User: The target is an RNA-binding protein from Pseudodesulfovibrio sp., possibly a single domain of it.

Target sequence: MPIPRIAISIRQPWAALVVLGLKDIENRTWKIPQRRIGWRVLIHAGKEIDANALSHARQPLNQAAADLATAKGIAPETYWRLARRWPQAFELGAIVGSVVLLGCTEGSISPWANQTPGIRHWRLVSALPLDKVRPCAGALGFFDPNKPPRFAERQGALV

Starting nanobody, numbered sequentially: QVQLVESGGGSVQPGESLRLSCQASGRISDFDSMAWYRQAPGKQRELVARITTDGEAVYGDSAWGRFTISRDNTRNTVYLQMTSLNVEDTAVYYCNGQREDDDDPLEVDDYWGRGTQVTVSS

Predicted starting complex, target first:
Amino acid sequence: MPIPRIAISIRQPWAALVVLGLKDIENRTWKIPQRRIGWRVLIHAGKEIDANALSHARQPLNQAAADLATAKGIAPETYWRLARRWPQAFELGAIVGSVVLLGCTEGSISPWANQTPGIRHWRLVSALPLDKVRPCAGALGFFDPNKPPRFAERQGALV
Amino acid sequence: QVQLVESGGGSVQPGESLRLSCQASGRISDFDSMAWYRQAPGKQRELVARITTDGEAVYGDSAWGRFTISRDNTRNTVYLQMTSLNVEDTAVYYCNGQREDDDDPLEVDDYWGRGTQVTVSS
Repeated sequence: MPIPRIAISIRQPWAALVVLGLKDIENRTWKIPQRRIGWRVLIHAGKEIDANALSHARQPLNQAAADLATAKGIAPETYWRLARRWPQAFELGAIVGSVVLLGCTEGSISPWANQTPGIRHWRLVSALPLDKVRPCAGALGFFDPNKPPRFAERQGALV
Repeated sequence: QVQLVESGGGSVQPGESLRLSCQASGRISDFDSMAWYRQAPGKQRELVARITTDGEAVYGDSAWGRFTISRDNTRNTVYLQMTSLNVEDTAVYYCNGQREDDDDPLEVDDYWGRGTQVTVSS
């Protein structure tokens, strides 16, 4: 399998849910470039945790993730293992896995899709978590994690 | 300058199969990925399938379970085997090749064929 050469940054806990295949939508205000549709990209977990997710991160907020895991055939024990280590289970400032960018729409009915007008729903498939995460700095947009940036800002995911 | 030429399009009835071919004038191993896209009248061009040099394939929703992308590096050809065709598959199908710059993978060169028409009608 070829090693992807570009990454995007996502704040935790969403990066973990993405690389585990539980969250199949990334919410952005901009479209996937056409030339990147169907490409595998690395998922970089940013250094910041999304405070809104933590304030709602009890069992009721995880129900949507559990329903999605059941729909995808993911064992409930995998979900419980993640939930029990919340928030200490999350890697920060590192490549944590990869996904394929399948397409971009505004009309997703996924429970992960932000329904605010103008939000683009990036469809993510074929998620692969890394066994050993790779520390690196993030950047805005797509970036090459093999070439250190000179102190780029990171962007979190829309929820 | 590499050229991509599609063939194998045509008119078929629902439920039938077609195999599209994309012949490159150079080595397809020089591309980082090869893909098939399609564009139906009045719609935006959409990804049908993409295959990497290592053979990892990804399928768009419209193709999943029915189409298979493959590559033959010795013939410099990429194929799209289409089965169980329906009227919604009517479109111009385009071959695409992409090469990331050796030094900066954010720079990508795209190469497109002229397309081949597939028409599914009863």

Expert: All structures and outcomes here are computed predictions, untested by experiment.

User: What do T52A in the nanobody's CDR2 and D110E in its CDR3 do?

Expert: The modelled interface improves, and this variant becomes the incumbent. T52 rests against the target's P2, whereas A52 only grazes it. Position 110 brushes the target's R35 with either acidic side chain. These contacts do not explain the gain.

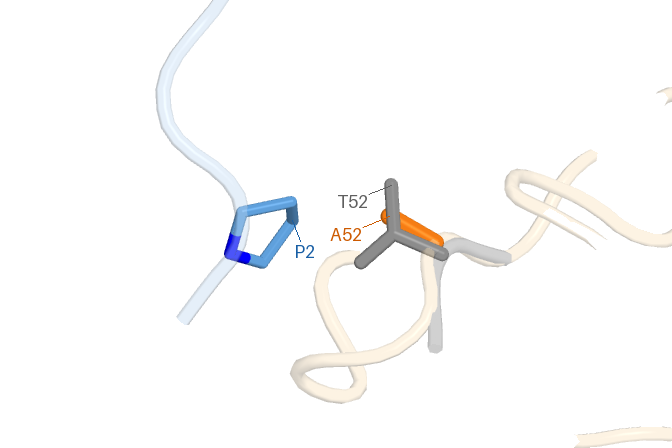
T52A beside the target's P2, with the old side chain gray, the new one orange and target residues blue. These views use one predicted model apiece and draw its polar contacts as dashes; some don't hold up in repeat predictions, and the text doesn't count them.

User: What about Y59F in CDR2 with P105S in CDR3?

Expert: The variant ranks far lower, with no reliable pose. In the incumbent, Y59 hardly reaches the target's L102, while P105 nestles against target R5, I6 and D144 and forms a backbone hydrogen bond to R36. Losing proline's rigid ring may loosen the loop, though Y59F could contribute.

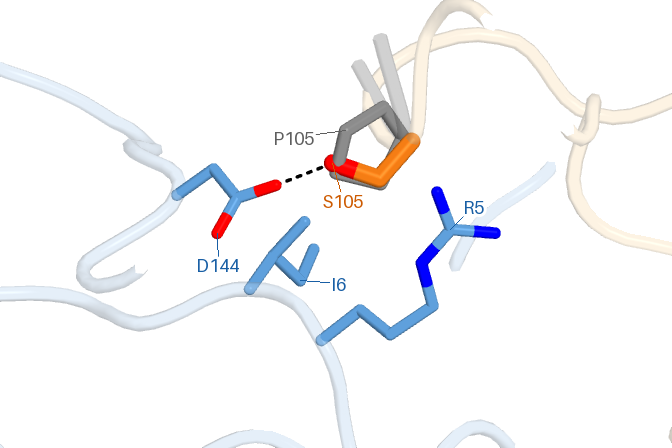
P105S with the target's R5, I6 and D144.

User: And D32Y in CDR1 with P105E?

Expert: That is a large predicted loss, and the binder cannot be placed with confidence. D32 lies against the target's W39, where tyrosine may be too bulky. Glutamate at 105 would give up the ring and bring negative charge near the target's D144. Either could be responsible.

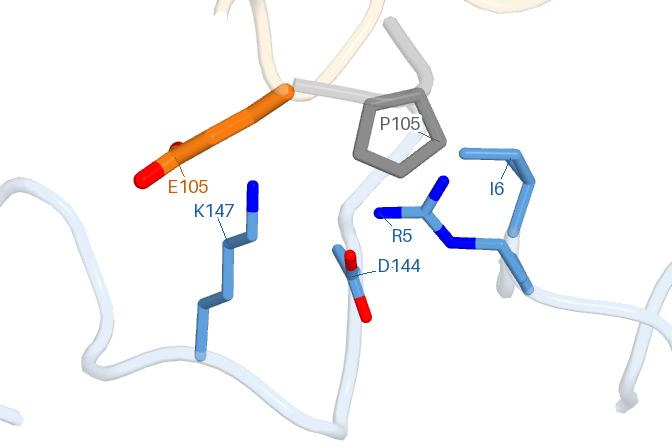
P105E among the target's R5, I6, D144 and K147.

User: How does R50K in CDR2 fare alongside Q98E in CDR3?

Expert: It is far inferior by the score, and its placement is uncertain. R50 hydrogen-bonds to the target's I37 backbone and covers G38 and W39. Q98 hydrogen-bonds to the target's W39 and R35 backbone. Glutamate cannot donate hydrogen bonds as glutamine does and may be poorly tolerated against these groups, but its effect cannot be separated from lysine's.

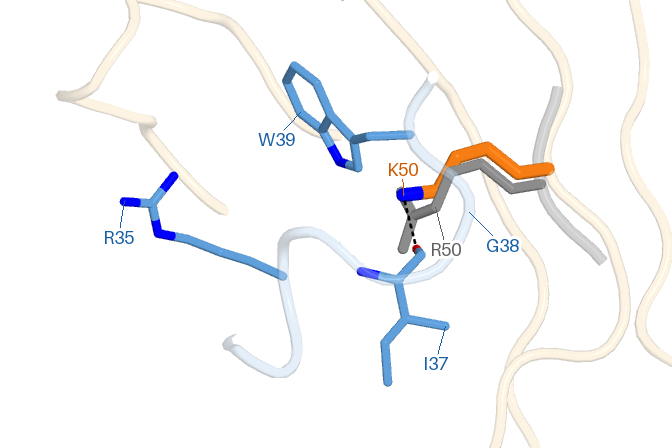
R50K near the target's R35, I37, G38 and W39.

User: What happens with E100F and D103A, both in CDR3?

Expert: The modelled interface deteriorates sharply, leaving no dependable pose. E100 forms salt bridges with the target's R5 and R36 and leans on W39, while D103 only skims target R5 and K147. Phenylalanine cannot supply those salt bridges, making it the likelier cause.

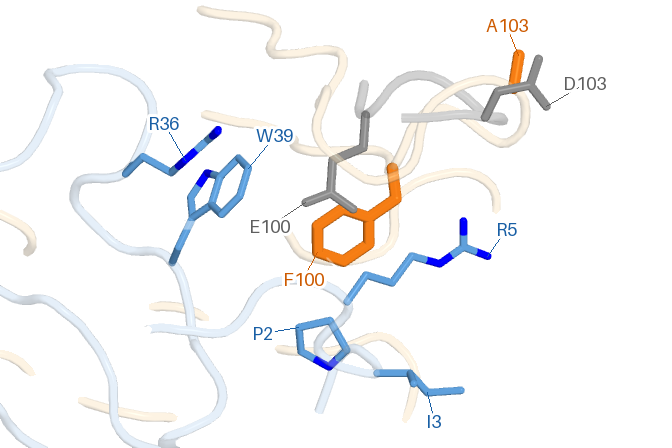
E100F and D103A with the target's P2, R5, R36 and W39.

User: Suppose D32S is paired with D54F in CDR2?

Expert: The pair ranks much lower. S32 gives up D32's contact with the target's W39, and F54 touches target P2 but no longer M1, as D54 does. The binder's E100 also loses its salt bridge to target R36, suggesting that the disturbance reaches CDR3.

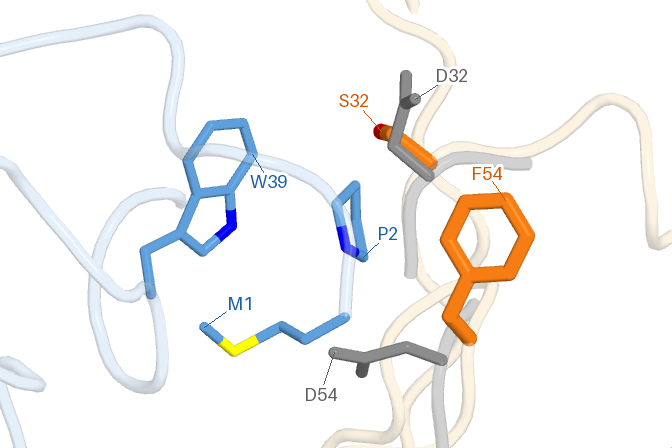
D54F and D32S with the target's M1, P2 and W39.

User: What comes of S33L in CDR1 with R50T?

Expert: This is a predicted gain, and both changes enter the incumbent. S33 scarcely meets the target's W39, but L33 sits against both G38 and W39. T50 withdraws from that patch, dropping arginine's hydrogen bond to target I37. The binder's D54 also loses contact with target P2, and Q98 its hydrogen bond to the R35 backbone. Leucine plausibly compensates by covering the tryptophan with a nonpolar side chain, though neither change is tried alone.

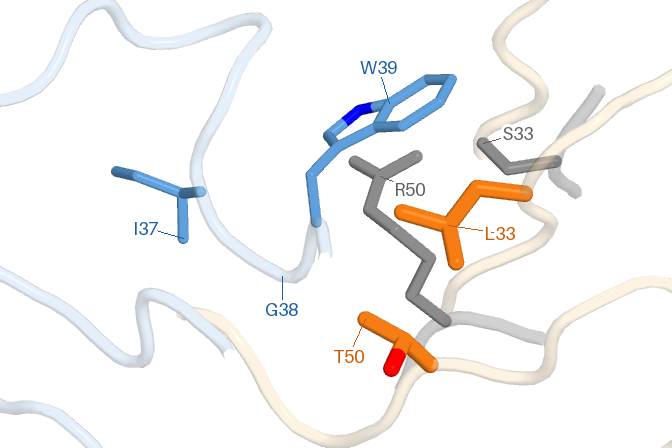
R50T and S33L beside the target's I37, G38 and W39.

User: How about D32S with L106Y in CDR3?

Expert: The variant falls far below the incumbent and has no trustworthy pose. L106 fits against the target's F142 and F143, a hydrophobic patch that may not accommodate tyrosine's size and hydroxyl. However, D32S also features in an earlier loss and could be costing the contact with target W39.

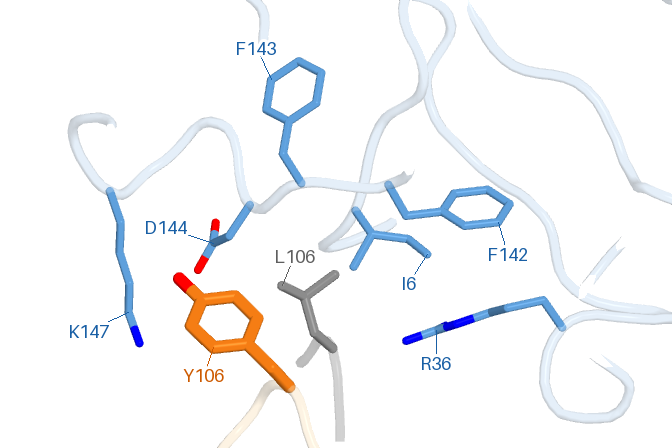
L106Y, overlaid on the earlier design's pose, near the target's I6, R36, F142 and F143.

User: What is the effect of T50H with E100Q?

Expert: A large predicted loss results, with the binder's position unresolved. T50 only brushes the target's G38, and histidine might crowd the neighboring binder residue L33. Glutamine keeps E100's shape but removes the charge that pairs with target R5 and R36, which suggests that shape alone is insufficient.

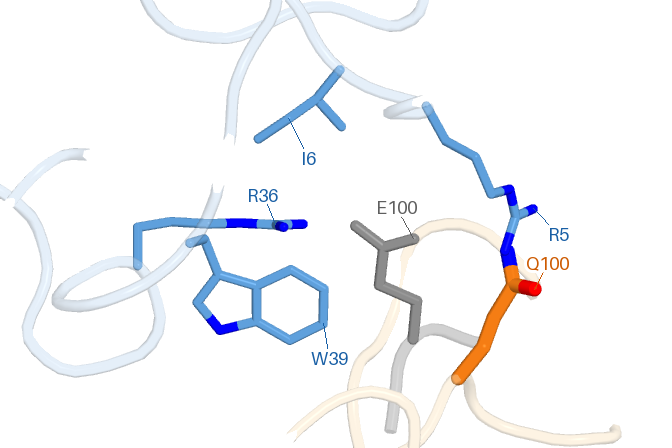
E100Q, overlaid on the earlier design's pose, with the target's R5, R36 and W39.

User: And Y59I together with E100L?

Expert: By the score it is greatly inferior, again without a convincing pose. Y59 has only a glancing contact with the target's L102, whereas leucine at 100 cannot form salt bridges with target R5 and R36. Every replacement of E100 accompanies a large loss, which points to its charge, although each comes with a second change.

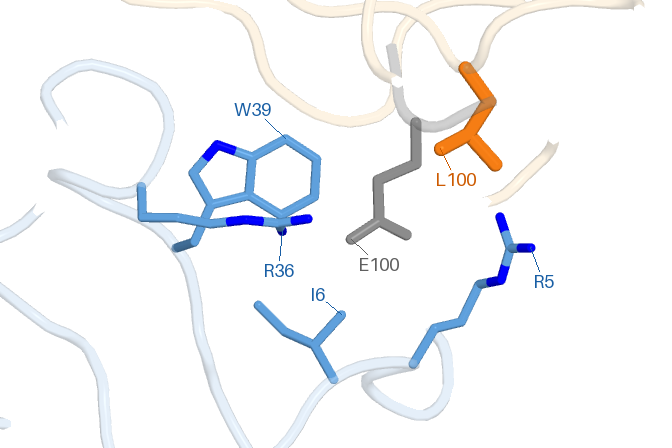
E100L, overlaid on the earlier design's pose, with the target's R5, R36 and W39.

User: What do T53S and D54Y do in CDR2?

Expert: The variant ranks higher and takes over as the incumbent. S53 lets go of threonine's faint contact with the target's P2. Y54 trades D54's hydrogen bond to the target's M1 backbone for packing against both M1 and P2, and framework residue Y37 gains a hydrogen bond to target Q34. A ring may suit this nonpolar terminus, but the earlier loss with D54F and D32S shows that it is no guarantee.

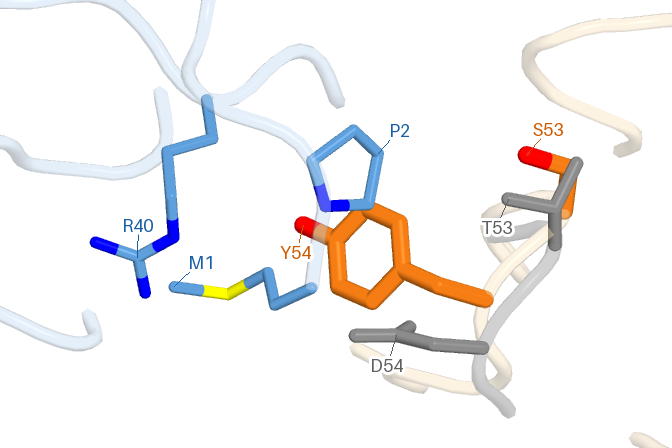
D54Y and T53S with the target's M1, P2 and R40.

User: How does Y54K with D104G in CDR3 compare?

Expert: The modelled interface deteriorates badly, and the binder adopts a different pose. In place of tyrosine's packing on the target's M1 and P2, K54 just grazes target A127 and L128. G104 loses aspartate's light contacts with target R5 and K147. Removing the ring or making CDR3 more flexible could each explain the shift.

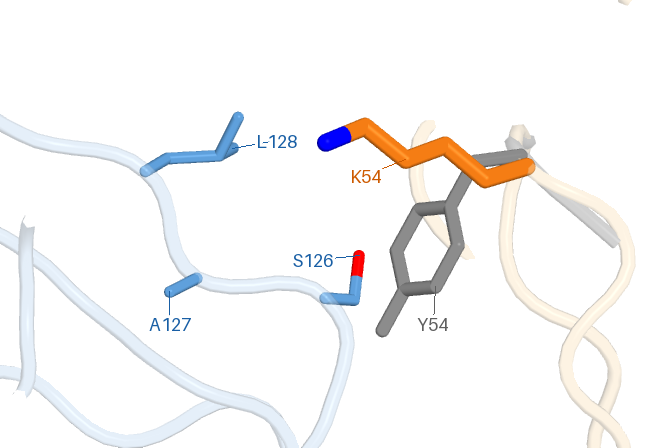
Y54K near the target's S126, A127 and L128, with the old binder overlaid on the new pose.

User: What about L33P with E110L?

Expert: It ranks far lower. P33 still contacts the target's G38 and W39, but L110 touches target Q34 instead of forming the salt bridge to R35 that E110 has in the incumbent. The binder's L106 gains a backbone hydrogen bond to target R36, yet D32 loses W39, E100 its salt bridge to R36, and D101 its backbone hydrogen bond to R5. Both the missing charge and a proline-distorted CDR1 are plausible causes.

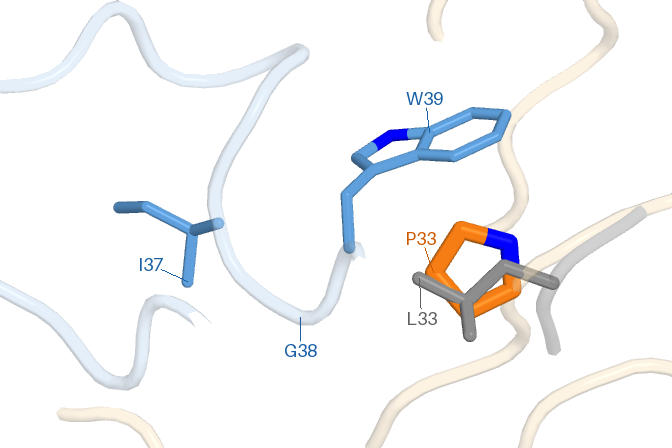
L33P beside the target's I37, G38 and W39.

User: What happens with Q98M and D102S in CDR3?

Expert: The ranking is essentially unchanged, so the incumbent stays. M98 keeps glutamine's packing against the target's R35 and W39 without the hydrogen bond to W39, which therefore seems dispensable. S102 retains the hydrogen bond to target R5, as it comes from the binder's backbone.

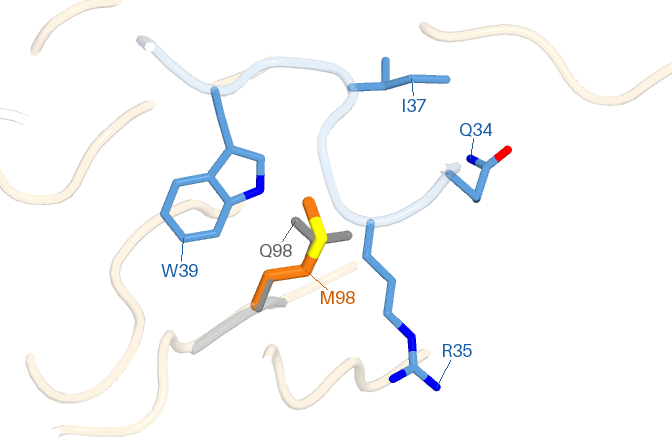
Q98M with the target's Q34, R35, I37 and W39.

User: And V58I in CDR2 with D101R in CDR3?

Expert: The variant is about level by the score and is not carried forward. I58 adds the target's V125 to valine's contact with V100, and the binder's E56 gains a hydrogen bond to target S126, without evident benefit. R101 preserves the backbone hydrogen bond to target R5 despite the charge reversal, suggesting that this side chain matters little.

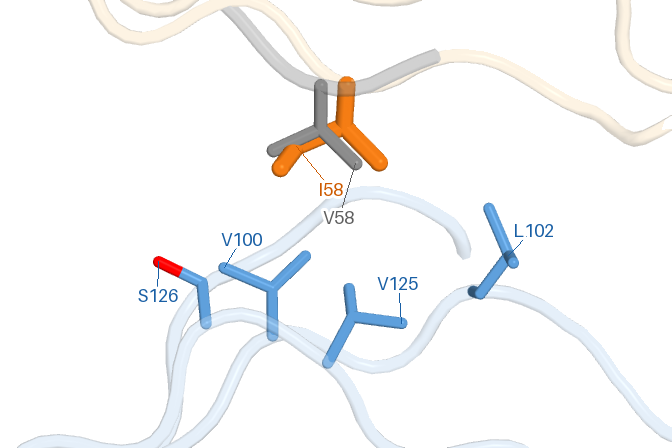
V58I near the target's V100, L102, V125 and S126.

User: Which design is best overall?

Expert: The one carrying S33L, R50T, T52A, T53S, D54Y and D110E ranks far higher than the start and has a confidently predicted interface.

Its sequence is: QVQLVESGGGSVQPGESLRLSCQASGRISDFDLMAWYRQAPGKQRELVATIASYGEAVYGDSAWGRFTISRDNTRNTVYLQMTSLNVEDTAVYYCNGQREDDDDPLEVDEYWGRGTQVTVSS

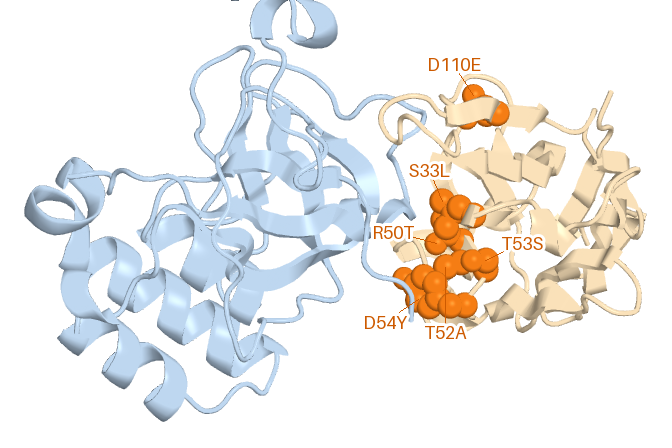
The final complex, with the target pale blue, the binder pale orange and side chains that differ from the start as orange spheres.

User: What does this target want from a binder?

Expert: The predictions favor acidic side chains facing its arginines: binder E100 against target R5 and R36, and E110 against R35. Binder E56 and D61 also pair with target R40 and R123, though neither is varied.

They also favor close packing, with binder L33 and D32 at the target's W39, Y54 on M1 and P2, a rigid P105 against R5 and I6, and L106 on I6, F142 and F143. Small residues at binder positions 50 and 52 fit this arrangement, while 58, 98, 101 and 102 tolerate some substitution.

The changes to avoid are neutralizing the binder's E100 or E110, replacing D32 or P105, and introducing P33, K54, E98 or Y106. Because all changes come in pairs, each position's role remains an inference.